User: What surface does this nanobody cover on its target, a bacterial AraC effector-binding domain-containing protein?

Target: MPKTPTVTYINRFTVMGLSVRTINRDEFNQKTAKLPTLWENFSSKGIADQVINRVPHSPIFGVYSDYESDATGYYTVTAGVTVEKEEEERIEWNTIHIPSGHYLVFENNSMLPQAVVETWKNVWHYFESQNTYQRNFNADFEVYRGAEDFALYIGIKTGQNGVILSEGSKDLL

Starting nanobody: QLQLVESGGGLVQAGGSMRLSCAASRNFDFFTMGWHRQAPGKQRELVAKIVFDKTNYADSVKGRFTISRDNTKNTVYLQMNSLKVEDTAVYYCAAVALPDVDVYWGQGTQVTVSS

Co-folded model of the target and the binder:
Amino acid sequence: MPKTPTVTYINRFTVMGLSVRTINRDEFNQKTAKLPTLWENFSSKGIADQVINRVPHSPIFGVYSDYESDATGYYTVTAGVTVEKEEEERIEWNTIHIPSGHYLVFENNSMLPQAVVETWKNVWHYFESQNTYQRNFNADFEVYRGAEDFALYIGIKTGQNGVILSEGSKDLL
Amino acid sequence: QLQLVESGGGLVQAGGSMRLSCAASRNFDFFTMGWHRQAPGKQRELVAKIVFDKTNYADSVKGRFTISRDNTKNTVYLQMNSLKVEDTAVYYCAAVALPDVDVYWGQGTQVTVSS
Repeated sequence: MPKTPTVTYINRFTVMGLSVRTINRDEFNQKTAKLPTLWENFSSKGIADQVINRVPHSPIFGVYSDYESDATGYYTVTAGVTVEKEEEERIEWNTIHIPSGHYLVFENNSMLPQAVVETWKNVWHYFESQNTYQRNFNADFEVYRGAEDFALYIGIKTGQNGVILSEGSKDLL
Repeated sequence: QLQLVESGGGLVQAGGSMRLSCAASRNFDFFTMGWHRQAPGKQRELVAKIVFDKTNYADSVKGRFTISRDNTKNTVYLQMNSLKVEDTAVYYCAAVALPDVDVYWGQGTQVTVSS
């Protein structure tokens, strides 16, 4: 049984890494999918270790940003690590700013990579089956802490739709 | 293969303006485009880049330089205003087709800012 997601507040932070612009219809077709190549290059070229300004002990992040509209439009995915300084020294690396705000957190302790697919399916089912929370499509992010330690943070709207504030901010480091 | 050709460099007085152009040999819709510069005795440094609809600038040029692109002309531009003597360098156009990491370079164009 999937765990019930929890609401938390995340302070603004910055990720630097390798990015790609894509759309779900391309990602569901092996001949057009870009995300497998993104992650292959990120890991095989040791990008996490090459980011000099990486915050110590930063997990690996997968950031979904710059949504054209909602889940049906184009979006950007960045594979990266947190940084405190935003200077970009390489043309191929990008800096993405994750806005502060409320996020629904979907944790999964199953083995990677299946945990990622399973967790996204749980997210899609969750937002189809309730109307307490609405996605804001500002930024969403995956946190990779280990082979059995995965979390997916989904940005949610605040306002009259019943946002439940967490008991405090959570430091992702 | 992608080929990049810079133009628009030359001599300019301090406080002046100049626009560099970089023509690409084919469509670059999915490329990150950028400008680097290398001053005498210095390492090549990223000056500006455009990633999809986002721009980024080195601190030394923020507010003075603007990168833009025209996808219909396969051209990227660097508008340089309020030029300083320390902006003197060879300016290189660069491109990368993310998620690949190999960078394509132009031949460079000299910009000389006289006092």

Expert: It covers the target's loop around Ile91, the strand from Leu18 to Arg21, and a helical face bearing Leu38, Asn41 and Lys45. Numbering runs sequentially along each chain, not by an antibody scheme. All structures and binding effects here come from computation rather than experiment. Each round makes one replacement in the template, the best design so far.

User: What does V101D do in the binder's CDR3?

Expert: It is predicted to impair binding, so the template stays. Val101 rests against the target's Leu18, Lys45 and Glu92, while the aspartate variant has no reliable pose. A carboxylate is probably unwelcome beside a greasy leucine and an acidic glutamate.

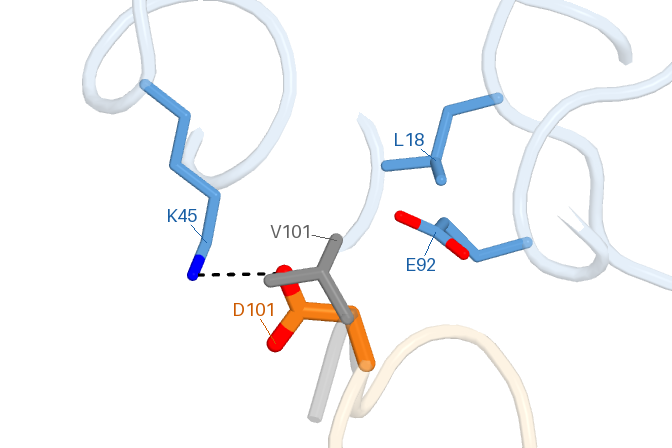
V101D beside target Leu18, Lys45 and Glu92, with the old side chain gray, the new one orange and target residues blue. Each close-up shows one of several predicted models, with close polar atoms joined by dashes; some don't hold up in repeat predictions, and the text doesn't count them.

User: And D100T, next door?

Expert: Predicted binding is weaker. The binder's Asp100 only grazes target Asn41, and the threonine variant cannot be placed with confidence. So little contact does not explain the loss, though aspartate may help shape CDR3.

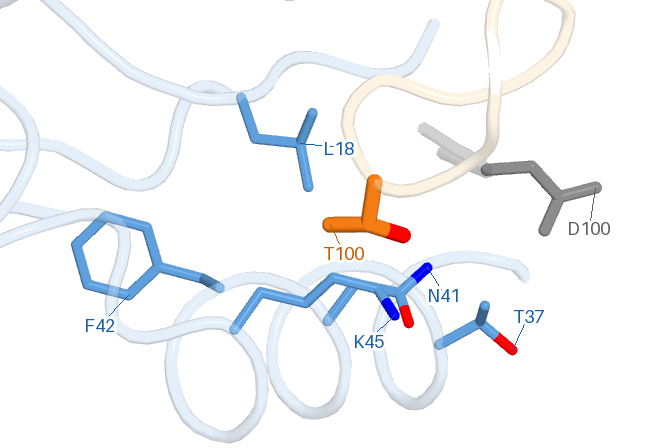
D100T laid onto the template's pose, near target Thr37, Asn41 and Lys45.

User: How does L98I fare in the same loop?

Expert: This replacement is predicted to impair binding. Leu98 lies against Ser19 on the target's strand; with isoleucine, the binder's position is uncertain. Both side chains are hydrophobic and equal in size, which suggests that shape matters here.

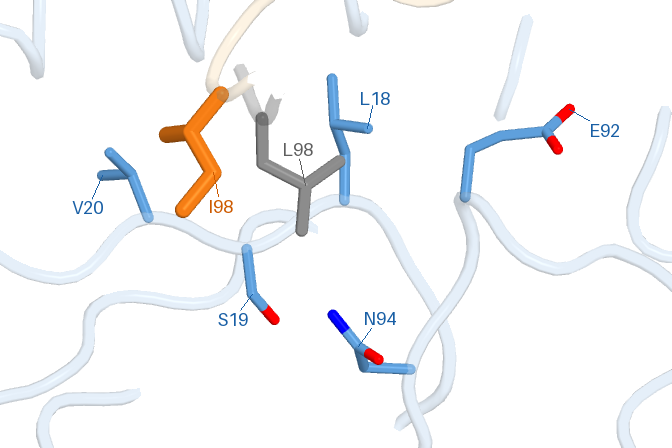
L98I overlaid on the template's pose, with target Leu18, Ser19 and Val20.

User: What about L98G?

Expert: Binding is predicted to weaken, and no dependable pose emerges. Glycine removes the side chain that meets target Ser19 and may also loosen the loop.

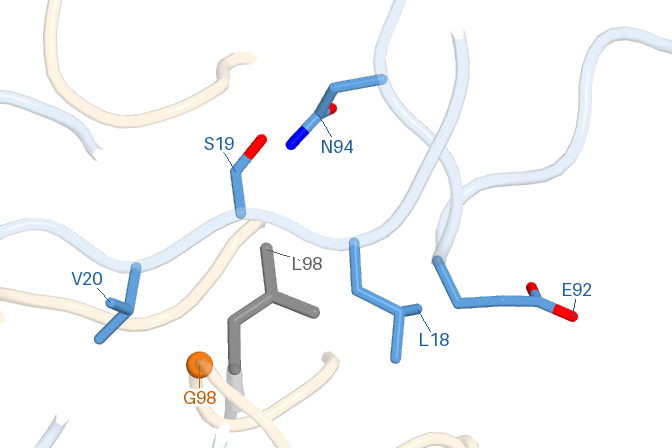
L98G near target Leu18, Ser19 and Val20.

User: What happens with K49L in CDR2?

Expert: Predicted binding falls, so Lys49 stays. This lysine forms a salt bridge with target Glu88, leans on Ile91, and hydrogen-bonds to Asn94 and the backbones of Ile91 and Trp93. The variant's placement is unresolved, but leucine has neither a charge nor a side-chain donor, which likely accounts for the loss.

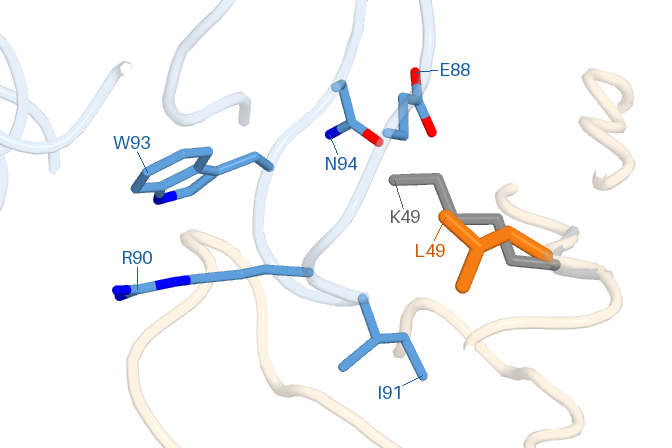
K49L laid onto the template's pose, among target Glu88, Ile91, Trp93 and Asn94.

User: Back in CDR3, what does L98W do?

Expert: It is predicted to impair binding. Leucine's contact with target Ser19 gives way to an uncertain pose. With isoleucine, glycine and tryptophan all behind, the position seems to suit leucine's particular size and shape.

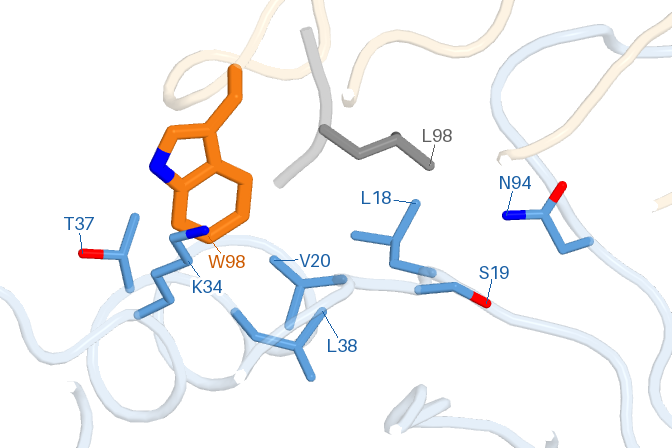
L98W with target Ser19, Val20, Lys34 and Leu38.

User: And D100L?

Expert: Predicted binding is weaker, leaving the starting design as the template. The variant has no trustworthy pose to compare with aspartate's light touch on target Asn41. Threonine and leucine both remove a negative charge, so that charge or aspartate's backbone preferences may matter.

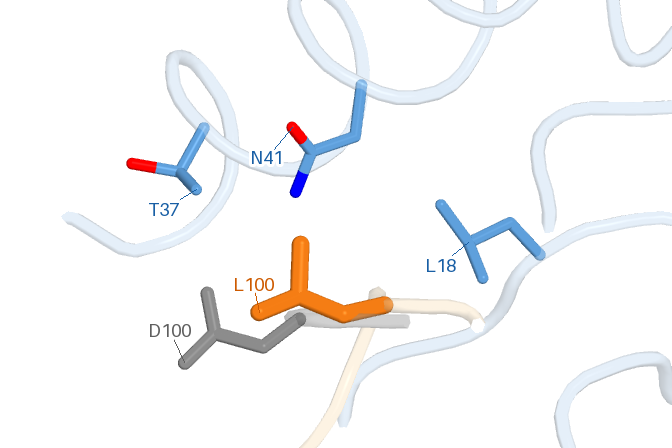
D100L superposed on the template's pose, near target Leu18, Thr37 and Asn41.

User: What comes of D29E in CDR1?

Expert: It is predicted to improve binding, and Glu29 enters the template. Neither residue touches the target consistently, and elsewhere binder Leu46 loses its contact with target Glu88. The side chain grows by one carbon and keeps its charge, but the contacts do not explain the gain.

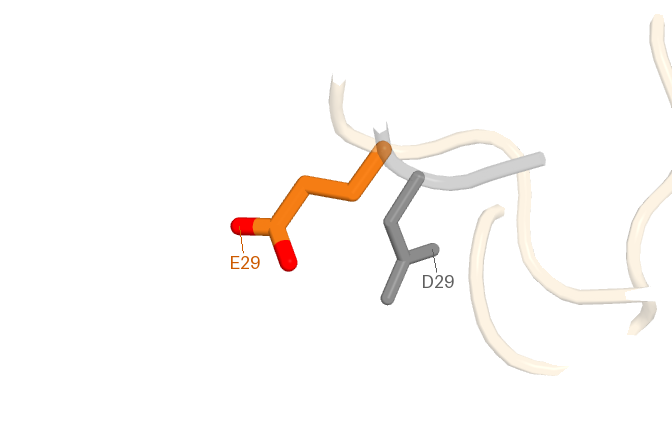
D29E, with no target residue close enough to draw.

User: What about E29N at that same position?

Expert: Predicted binding is far weaker, so Glu29 stays. Glutamate has no steady partner on the target, and the asparagine variant cannot be positioned reliably. Losing the negative charge may hurt through longer-range electrostatics or loop shape, though that is only an inference.

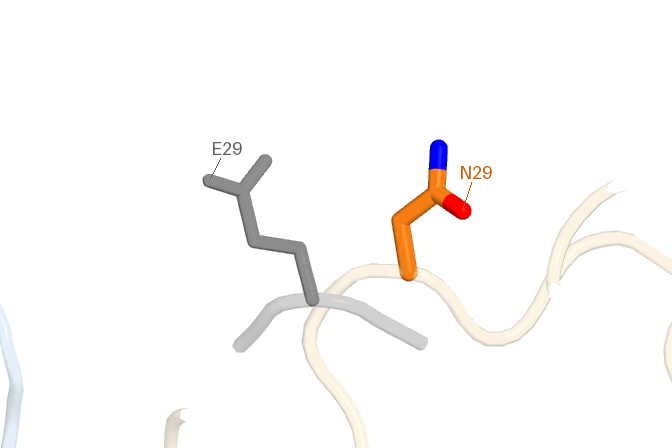
E29N, with no target residue within drawing range.

User: How does the round with V101F go?

Expert: Predicted binding is far stronger, and Phe101 joins the template. Valine touches target Leu18, Lys45 and Glu92; phenylalanine keeps Leu18 and trades the others for Ser19, Val20, Leu38 and Asn41. The ring probably fills a largely hydrophobic space between strand and helix, which would also fit aspartate's poor showing.

Elsewhere, binder Phe52 gains contacts with target Ser19, Val20 and Thr76. The improvement comes even though binder Thr32 leaves target Ile91 and binder Lys49 loses its links to Glu88 and Asn94.

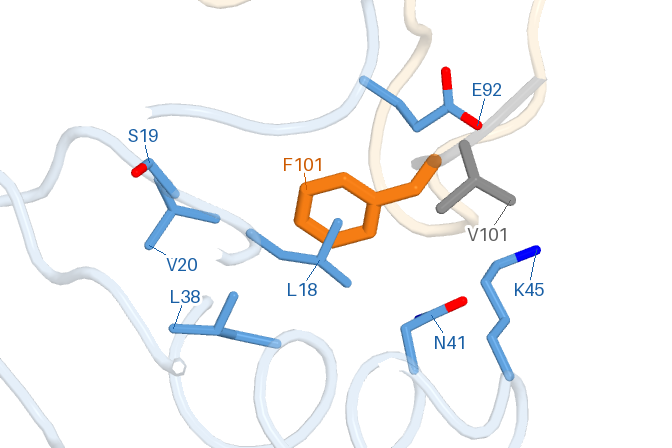
V101F among target Leu18, Ser19, Val20, Leu38 and Asn41.

User: What does the neighboring replacement D102R do?

Expert: It is predicted to impair binding severely. The template's Asp102 forms a salt bridge with Lys45 on the target's helix, whereas the arginine variant finds no convincing pose. Reversing the charge likely turns attraction into repulsion.

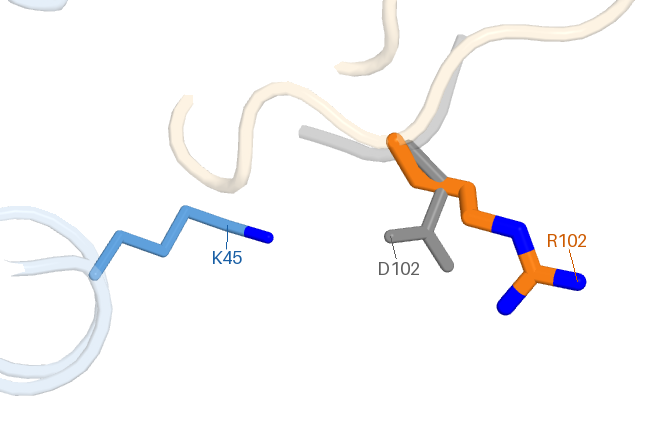
D102R laid onto the template's pose, beside target Lys45.

User: And F30E in CDR1?

Expert: Predicted binding is stronger, so Glu30 is carried forward. Phenylalanine lies against target Arg21 and Tyr74, while glutamate instead forms a salt bridge with Lys34. Binder Thr32 regains target Ile91, although binder Lys54 and Leu98 stop packing against Asp66 and Val20, respectively. The charge pair appears to be worth more here than the aromatic contact.

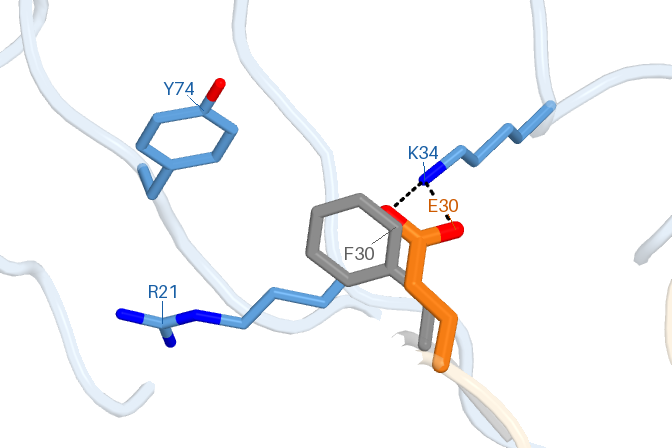
F30E with target Arg21, Lys34 and Tyr74.

User: What is the effect of V96I in CDR3?

Expert: Predicted binding is much weaker, and the template keeps Val96. Both side chains touch target Ile91 and Glu92, but with isoleucine, binder Thr32 and Val103 lose contact with Ile91. A new salt bridge from binder Lys49 to target Glu89 does not compensate. The extra carbon may nudge the target's loop out of a snug seat.

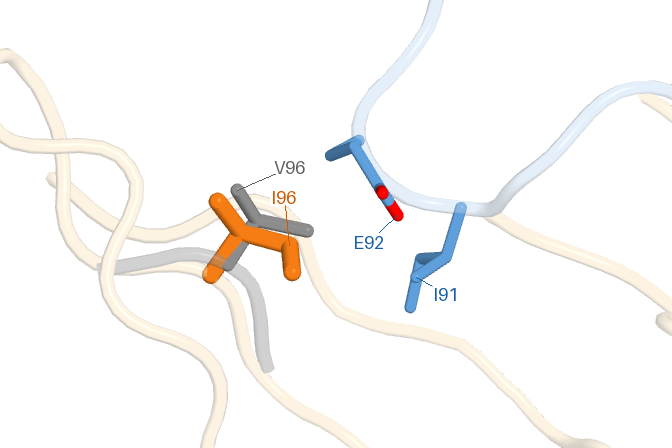
V96I beside target Ile91 and Glu92.

User: How about G34T in CDR1?

Expert: This is predicted to impair binding greatly. Gly34 only brushes target Ile91, whereas threonine presses against it, as does binder Trp105 in this variant. Meanwhile binder Thr32 loses Ile91, and binder Asp102 loses its salt bridge to Lys45. Glycine probably leaves room that Ile91 needs, so an added contact can come at the expense of the wider fit.

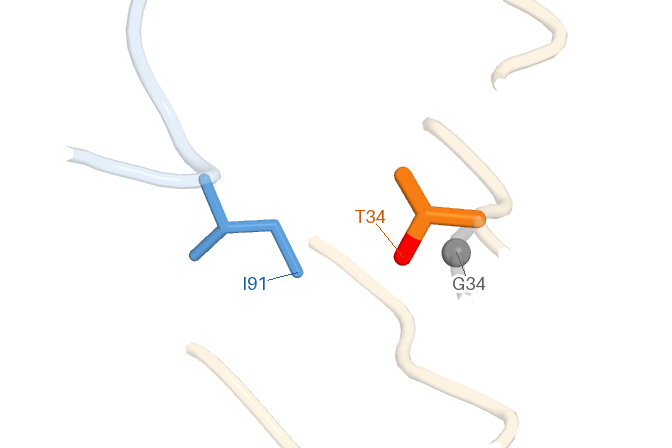
G34T next to target Ile91.

User: What does F52I do in CDR2?

Expert: It is predicted to weaken binding, so Phe52 stays. The ring spans target Ser19, Val20 and Arg21, while isoleucine reaches only Arg21, and binder Thr32 again loses Ile91. A broad, flat side chain seems to cover this strand better.

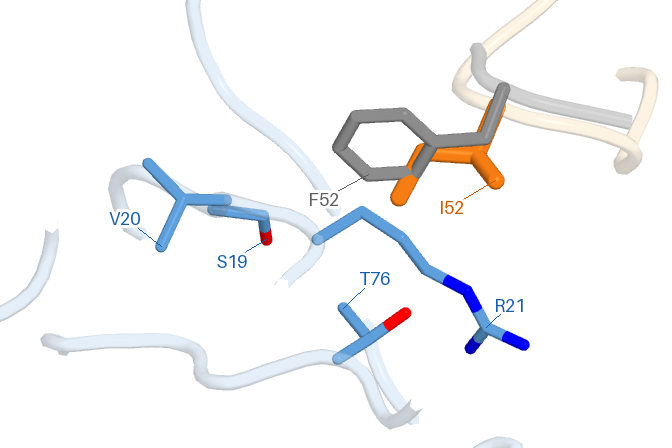
F52I with target Ser19, Val20, Arg21 and Thr76.

User: Which design is best overall?

Expert: The template carrying D29E, F30E and V101F, whose predicted binding is far stronger than the starting design's. Its interface is modelled with confidence and includes binder Lys49's links to target Glu88 and Asn94, so their earlier loss is not lasting.

Its sequence: QLQLVESGGGLVQAGGSMRLSCAASRNFEEFTMGWHRQAPGKQRELVAKIVFDKTNYADSVKGRFTISRDNTKNTVYLQMNSLKVEDTAVYYCAAVALPDFDVYWGQGTQVTVSS

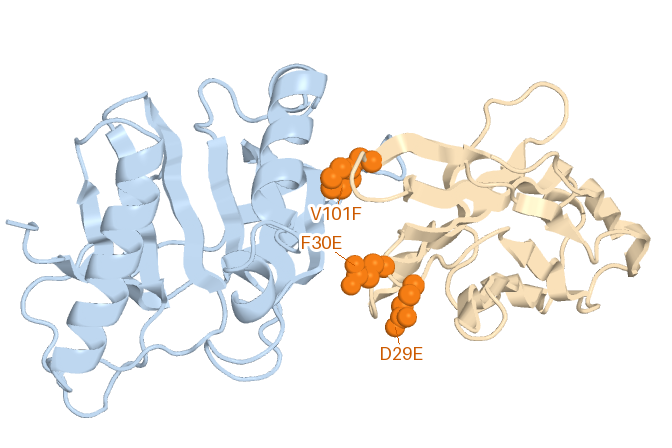
The whole final complex, with the target pale blue, the binder pale orange and side chains that differ from the start as orange spheres.

User: So what does this target want from a binder?

Expert: The predictions favor a close fit around target Ile91, supplied by binder Thr32, His36, Val96 and Val103, with Gly34 leaving room and Lys49 bonding to that loop. They favor aromatic rings at binder positions 52, across the strand, and 101, between strand and helix. They also favor complementary charges: binder Glu30 with target Lys34, Asp102 with Lys45, and Lys54 with Asp66. The binder's Glu29, Leu98 and Asp100 are preferred among the residues tried, for less certain reasons.

They argue against extra bulk at binder positions 34 and 96, an acid at 101, a positive charge at 102, and removing the ring at 52 or the charge at 29, 49 or 100.